Student: How can a nanobody grip a site that mixes oily side chains with charges of both signs? The target is L-rhamnose 1-epimerase from Bacillota: MSRKVFGQIGRLKKEKVEEYRKLHMDDVYTPHWEGVLRMIHDCNIRNYRIFMKEDLVFGYFEYVGDDYEADMAKMDADAVTRQWWKLTRPCFTEYSAASKEAFYEDMDQIFNYAG

The starting nanobody is: QVQLQESGGGLVQTGGSLRLSCKASGRTFSAYSMAWSRQAPGKQREFVASIDKDDLDTYYSGSVKGRFTVSRDNAKETVYLQMNDLKPEDSAVYYCAAFILVAGGPPTEELKYWGRGTQVTVSS

Co-folded model of the target and the binder:
Amino acid sequence: MSRKVFGQIGRLKKEKVEEYRKLHMDDVYTPHWEGVLRMIHDCNIRNYRIFMKEDLVFGYFEYVGDDYEADMAKMDADAVTRQWWKLTRPCFTEYSAASKEAFYEDMDQIFNYAG
Amino acid sequence: QVQLQESGGGLVQTGGSLRLSCKASGRTFSAYSMAWSRQAPGKQREFVASIDKDDLDTYYSGSVKGRFTVSRDNAKETVYLQMNDLKPEDSAVYYCAAFILVAGGPPTEELKYWGRGTQVTVSS
């Protein structure tokens, strides 16, 4: 079982910064959205952290499963997860003028210390 | 799991229009969200447009919003990019991509599948 590590960066619309904050600090922990957190766990994502400064967000997570594509396809097909994404995804704008992605972009890992 | 073939590129004058097509092979087309990206010589590949697999929500880069329209036809397993009011800065190789979303964000590179690209050249 290999552990994969992901770092991602994104930019929020300035008028959506506080909405995005509330979604992740408060709303996602309510019973209505518990299926979102369950799906993250069931798809073998661990130690998921999102950091925010001004209109920038940085996401970190680890994958500890055996079939990354299959697990992510399960998440992408989950009805509750997709309803959650309808709230979070519209908060994003281009990270830069030449952005590679519409939402988060992958970041290079430039240092790894396991101990 | 999916192979992608772009077509419809070519030479067009400023202010003109082109329609790109991307045909997917495989029974899993409907399981993927689809995107268009482009790369000009000496520049990084940049996002152009995407369309979600189920809800058909669309997203556009600021540079093309209002001029380009992405659409998909699941029966034909094809995604389209209608490009209107073309400008010389739109000249690039246009790539089609299929992807799976991850944790509410964009796919990691491991979950993106790319076509070979089609050249679009806009003359002044």
């Amino acid at each position: 079982m290999s552990r994969k590590v992901f770092g991602q960066i994104g930019r929020l619309k300035k008028e959506k910064v506080e909405e995005y904050r509330k979604l992740h600090m408060d709303d996602v922990y309510t019973p209505h959205w518990e299926g979102v957190l369950r799906m993250i766990h069931d798809c073998n994502i661990r130690n998921y952290r999102i950091f925010m400064k001004e209109d920038l967000v940085f996401g970190y997570f680890e994958y500890v499963g055996d079939d990354y594509e299959a697990d992510m396809a399960k998440m992408d097909a989950d009805a509750v997860t997709r309803q959650w994404w309808k709230l979070t995804r519209p908060c994003f704008t281009e990270y830069s003028a030449a952005s590679k992605e519409a939402f988060y972009e992958d970041m290079d890992q430039i240092f790894n210390y396991a101990g | 799991q999916v192979q992608l073939q772009e077509s419809g590129g070519g030479l067009v004058q400023t202010g003109g229009s082109l329609r790109l097509s991307c045909k997917a092979s495989g029974r899993t087309f409907s399981a993927y969200s689809m995107a268009w990206s482009r790369q000009a010589p000496g520049k990084q590949r940049e996002f152009v447009a995407s369309i979600d697999k189920d809800d058909l929500d669309t997203y556009y880069s600021g540079s093309v919003k209002g001029r380009f329209t992405v659409s998909r036809d699941n029966a034909k397993e094809t995604v389209y990019l209608q490009m209107n009011d073309l400008k010389p800065e739109d000249s690039a190789v246009y790539y089609c991509a299929a992807f799976i979303l991850v944790a509410g964000g964009p796919p990691t590179e491991e979950l993106k599948y790319w076509g070979r690209g089609t050249q679009v050249t806009v003359s002044s």

Tutor: It has to cover the nonpolar patches while giving nearby charges suitable partners. At the start, its CDR2 aspartates pair with target Arg82, Lys86 and Arg89, and CDR3 lies across target Met72, Trp85 and Phe103. All structures and effects on binding here are computed, not measured. Numbering runs sequentially along each chain.

Student: The first trial changes the nanobody's CDR3: Leu101 to Ala, Gly104 to Arg and Tyr113 to Ser. What happens?

Tutor: Computed binding goes down, and no reliable pose emerges. Leu101 rests on target Trp85 and Arg89, and Tyr113 hydrogen-bonds to target Glu69. Shorter side chains may fall short of those partners, while Arg104 could repel Arg89.

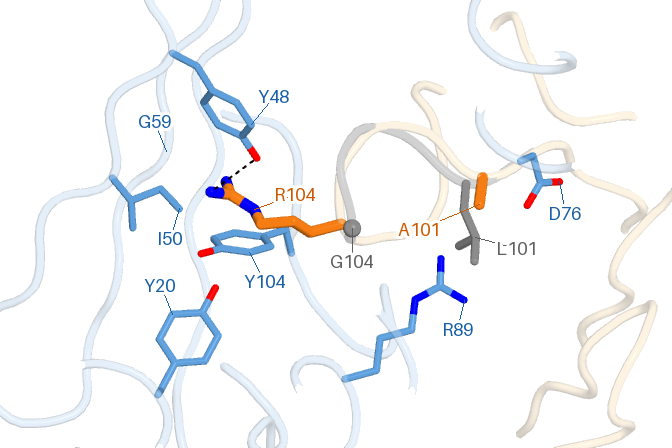
Gly104 to Arg and Leu101 to Ala near target Tyr48 and Arg89, with old side chains gray, new ones orange and target residues blue. Throughout, dashed lines are the polar contacts of just the one model drawn; some don't hold up in repeat predictions, and the text doesn't count them.

Student: What about Tyr32 to Phe in CDR1, with Glu110 to Gln and Tyr113 to Phe in CDR3?

Tutor: Computed binding is essentially unchanged. Both tyrosines lose their hydrogen bonds to target Glu69, and position 110 trades its salt bridge with target Lys4 for a hydrogen bond. Those hydroxyls seem dispensable here.

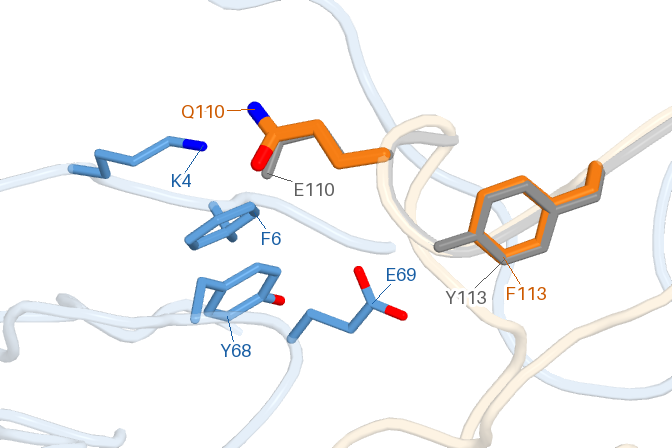
Glu110 to Gln and Tyr113 to Phe, with target Lys4 and Glu69.

Student: And Asp52 to Trp with Asp54 to Tyr, in CDR2?

Tutor: That is predicted to weaken binding greatly, leaving the pose uncertain. Both aspartates pair with target Arg82, and Asp52 also with Arg89. Bulky neutral rings cannot supply that complementary charge.

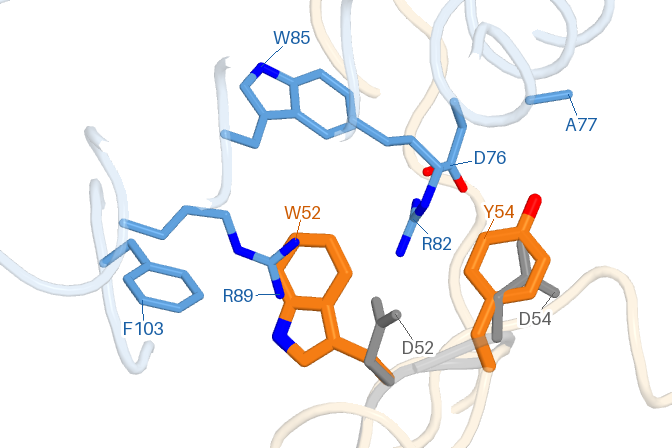
Asp52 to Trp and Asp54 to Tyr, overlaid on the parent's pose near target Arg82 and Arg89.

Student: Tyr32 to Leu alone?

Tutor: It scores below the parent, with no dependable pose. Leucine cannot hydrogen-bond to target Glu69, but neither can the tolerated phenylalanine, so the ring itself may matter.

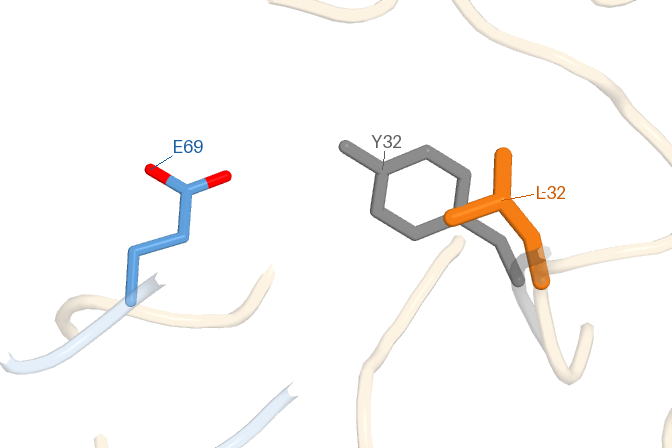
Tyr32 to Leu beside target Glu69.

Student: Leu101 to Glu with Leu111 to Asp?

Tutor: The pair is expected to reduce affinity, and its placement is unclear. Leu101 covers target Trp85, while Leu111 nestles against target Tyr68, Glu69 and Met72. Burying carboxylates there is probably costly, especially beside Glu69.

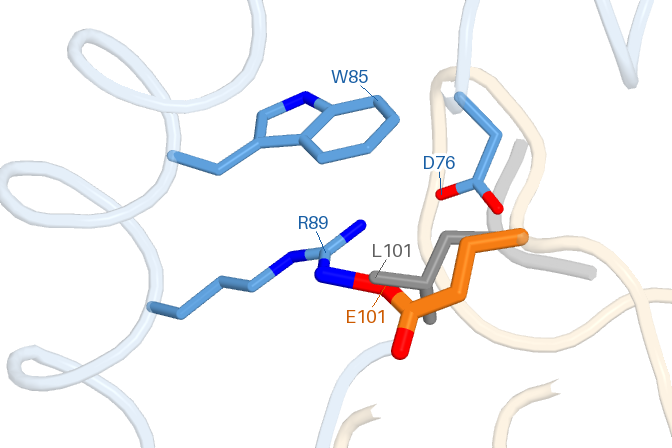
Leu101 to Glu near target Asp76, Trp85 and Arg89.

Student: Next come Ile100 to Tyr, Leu101 to Phe and Pro106 to Leu, all in CDR3.

Tutor: Together they are predicted to strengthen binding, and this becomes the parent. Phe101 keeps target Trp85 and Arg89, adding contact with Phe103 and a backbone hydrogen bond to Asp76. Tyr100 retains target Ala73 and Asp76, while Leu106 retains target Glu101 and Phe103 but loses proline's backbone bond to Gln8. Broader aromatic packing may outweigh the losses, though no mutation is isolated.

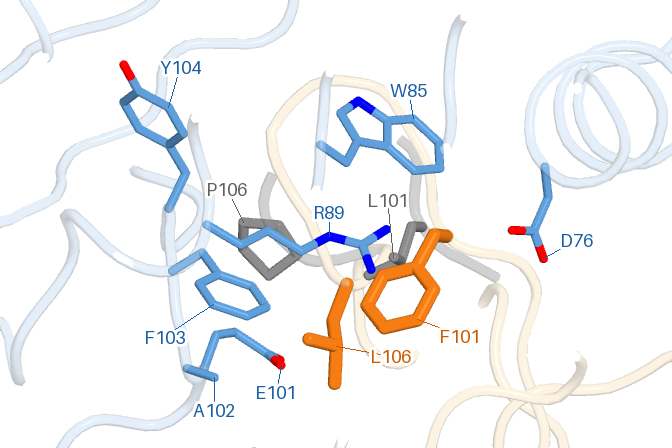
Pro106 to Leu and Leu101 to Phe, with target Trp85, Arg89 and Phe103.

Student: What does the neighboring Pro107 to Ser do?

Tutor: It scores level with the parent, which stays. Neither residue holds a lasting target contact, although the nanobody's Leu106 slips off target Phe103.

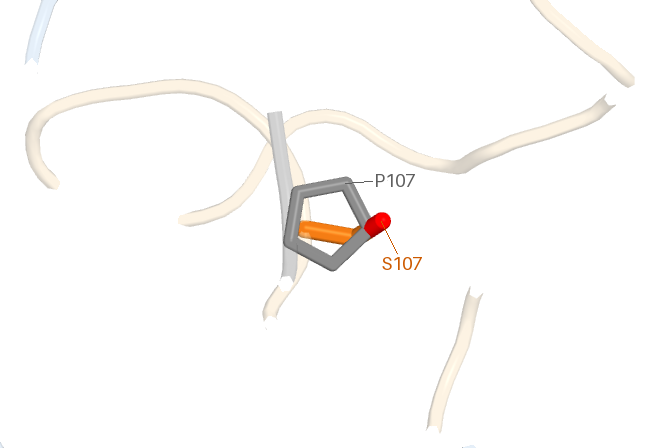
Pro107 to Ser, with no target residue near enough to draw.

Student: Tyr100 to Ile, Gly104 to Phe and Glu110 to Gln?

Tutor: The combination is computed to be unfavorable. Where glycine only grazes the target, Phe104 reaches in among its Ile40, Tyr48, Ile50 and Trp84. Meanwhile, Ile100 exchanges target Ala73 for Met72, and Gln110 loses the salt bridge to target Lys4. Extra packing does not guarantee a predicted gain.

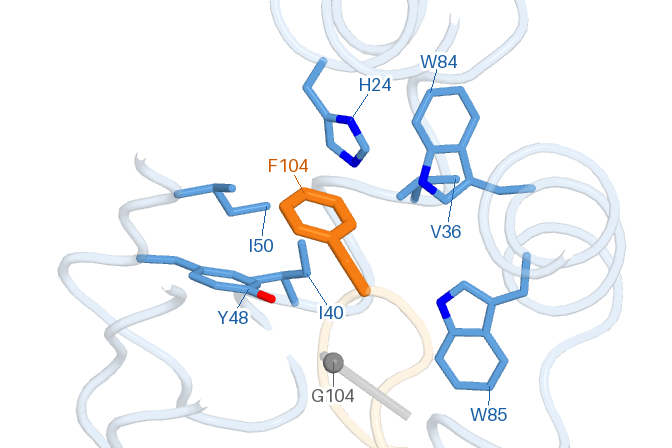
Gly104 to Phe among target Ile40, Tyr48 and Trp84, with the parent overlaid on the new pose.

Student: Asp57 to Asn in CDR2, with Pro107 to Gln?

Tutor: Computed binding goes down. Gln107 gains a backbone hydrogen bond to target Gln8 and touches Phe103, but position 57 loses its faint contact with target Lys86, and framework Glu46 leaves target Ala98. Removing a charge near Lys86 may contribute; the contacts don't settle it.

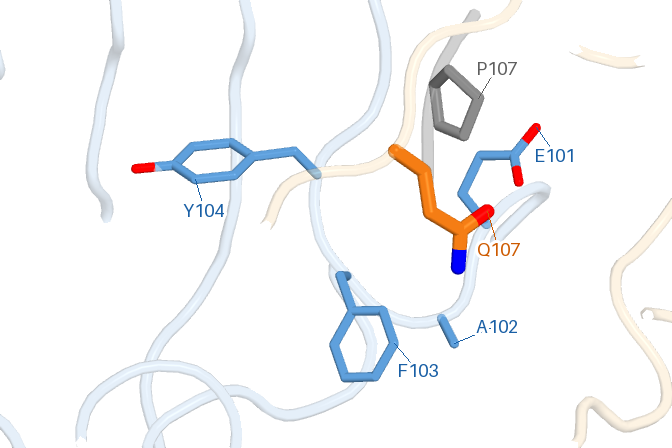
Pro107 to Gln near target Phe103 and Tyr104, with the parent overlaid on the new pose.

Student: Pro107 to Ser together with Thr108 to Ser?

Tutor: This is expected to enhance affinity, and both are carried forward. Ser107 still has no steady partner. Thr108 leans on target Phe6 and Asp106, whereas Ser108 hydrogen-bonds to target Tyr68; the nanobody's Tyr100 also gains a bond to target Glu69. Since Ser107 alone is neutral, position 108 likely makes the difference, at least in this pairing.

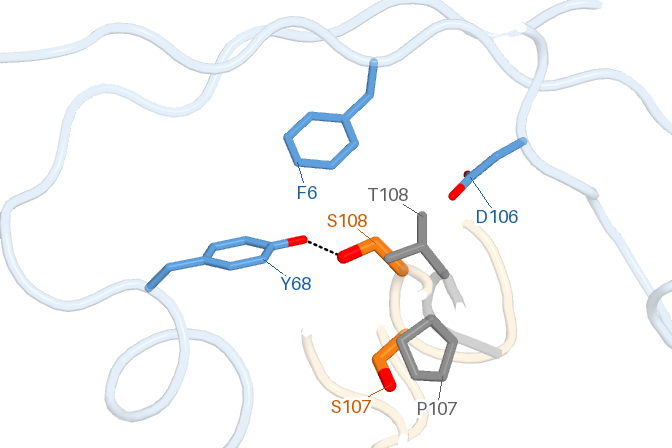
Thr108 to Ser and Pro107 to Ser, with target Phe6, Tyr68 and Asp106.

Student: Asp52 to Ser, Asp57 to Thr and Ser108 to Pro?

Tutor: The variant scores far below the parent and has no trustworthy pose. It removes the charges pairing with target Arg82 and Lys86, plus the hydroxyl bonding to target Tyr68. Any of these losses could matter.

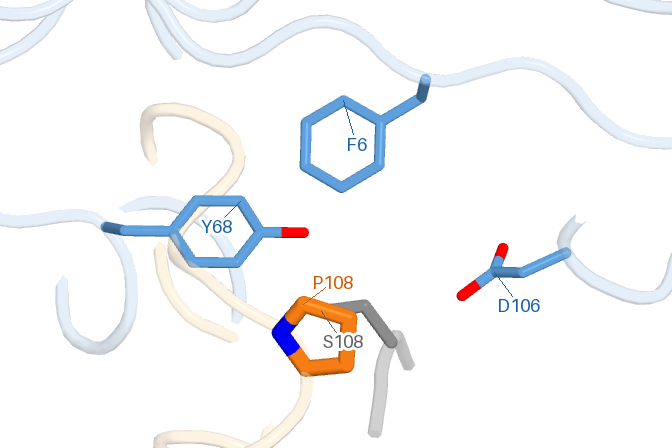
Ser108 to Pro, overlaid on the parent's pose near target Tyr68.

Student: Asp54 to Val with Tyr100 to Ile?

Tutor: These are predicted to weaken binding. Val54 still touches target Arg82 but cannot form a salt bridge, and Ile100 lacks tyrosine's hydrogen bond to target Glu69. The nanobody's Arg27 and Ser108 lose their polar partners too, so packing alone seems a poor substitute.

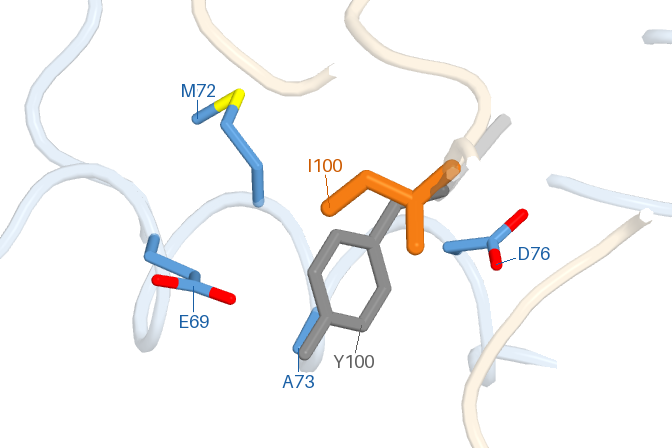
Tyr100 to Ile beside target Glu69, Met72, Ala73 and Asp76.

Student: Leu106 to Tyr by itself?

Tutor: Computed binding goes up, making this the parent. Leucine touches only target Phe103, while tyrosine spreads over target Glu101, Ala102 and Phe103. The flat ring probably covers this loop better, and the nanobody's Glu109 no longer sits close to the like-charged target Glu101.

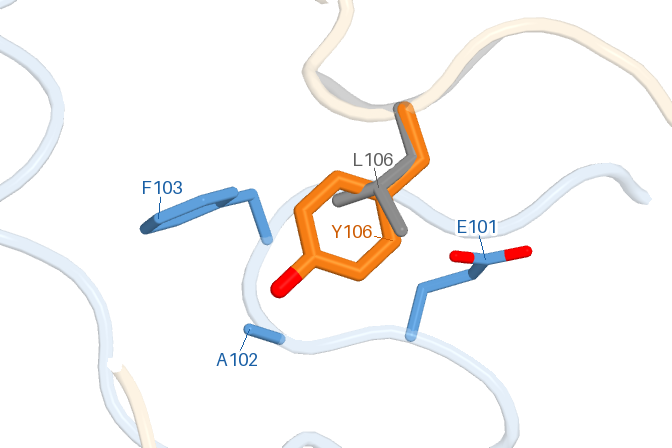
Leu106 to Tyr against target Glu101, Ala102 and Phe103.

Student: Val102 to Thr in CDR3, with Gly104 to Phe and Glu110 to Gln?

Tutor: That is computed to be strongly unfavorable. Thr102 keeps target Met72, but Phe104 replaces glycine's backbone hydrogen bond to target Tyr104 with packing, and Gln110 scarcely reaches target Lys4. The nanobody's Tyr100 and Ser108 also lose their hydrogen bonds, suggesting a shifted loop.

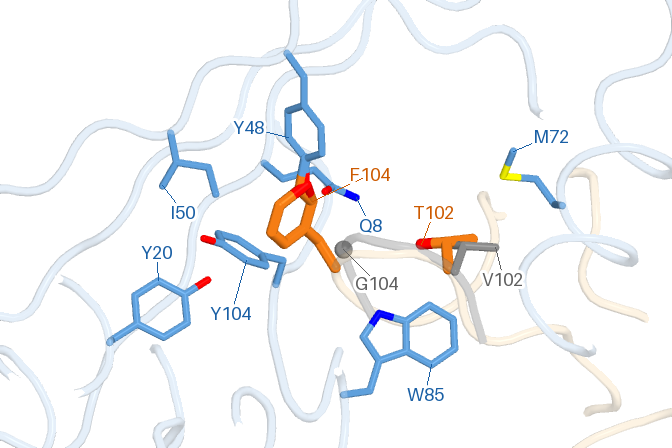
Gly104 to Phe and Val102 to Thr near target Tyr48, Met72 and Tyr104.

Student: Asp52 to Tyr, Asp57 to Thr and Gly104 to Leu?

Tutor: They are expected to reduce affinity sharply, and the pose is unresolved. The charges facing target Arg82, Arg89 and Lys86 are removed, and leucine may disturb glycine's backbone pairing with target Tyr104.

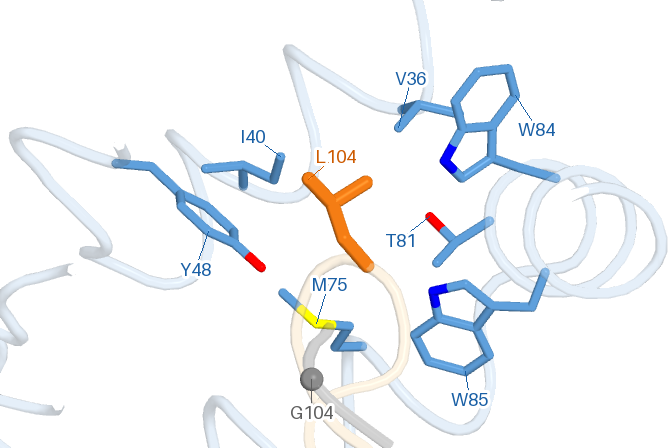
Gly104 to Leu, overlaid on the parent's pose near target Tyr48 and Trp85.

Student: Tyr59 to Gly in CDR2, with Lys112 to Thr and Tyr113 to Phe in CDR3?

Tutor: Computed binding drops steeply, without a convincing pose. Tyr59 covers target Phe103, Lys112 pairs with target Glu101, and Tyr113 bonds to target Glu69. Phe113 is tolerated in an earlier combination, so suspicion falls on the other mutations.

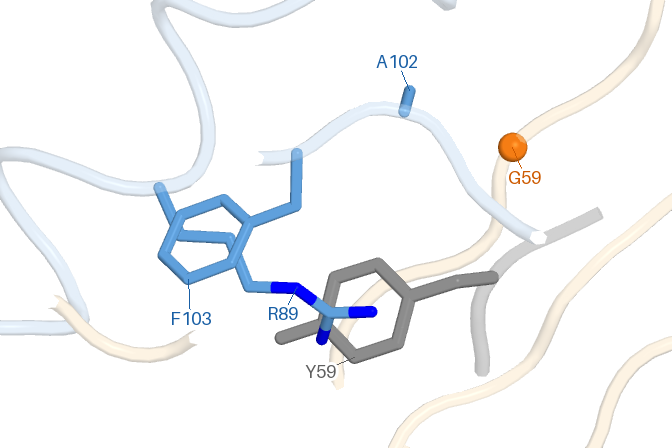
Tyr59 to Gly near target Arg89, Ala102 and Phe103.

Student: Which design comes out best overall?

Tutor: The one carrying Ile100 to Tyr, Leu101 to Phe, Pro106 to Tyr, Pro107 to Ser and Thr108 to Ser. It scores far above the start, with a confidently predicted interface: QVQLQESGGGLVQTGGSLRLSCKASGRTFSAYSMAWSRQAPGKQREFVASIDKDDLDTYYSGSVKGRFTVSRDNAKETVYLQMNDLKPEDSAVYYCAAFYFVAGGYSSEELKYWGRGTQVTVSS

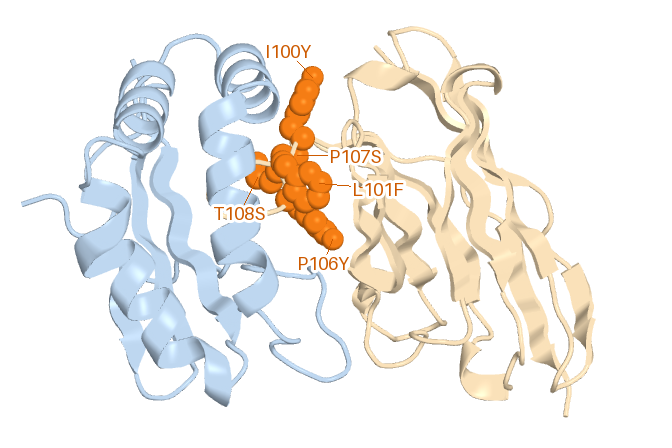
The final complex, with the target pale blue, the nanobody pale orange and changed side chains as orange spheres.

Student: So what does this target want from a binder?

Tutor: The predictions favor nanobody aspartates at 52, 54 and 57, facing target Arg82, Arg89 and Lys86. In CDR3 they favor Tyr100 reaching target Glu69, Phe101 on target Trp85, Tyr106 over the target's Phe103 loop, and a small hydroxyl at 108 for target Tyr68. They also support keeping a ring at 32, Tyr59, Leu111 and Lys112.

They disfavor neutralizing the CDR2 acids, putting charges at 101 and 111, and enlarging Gly104, though those warnings all come from combined mutations.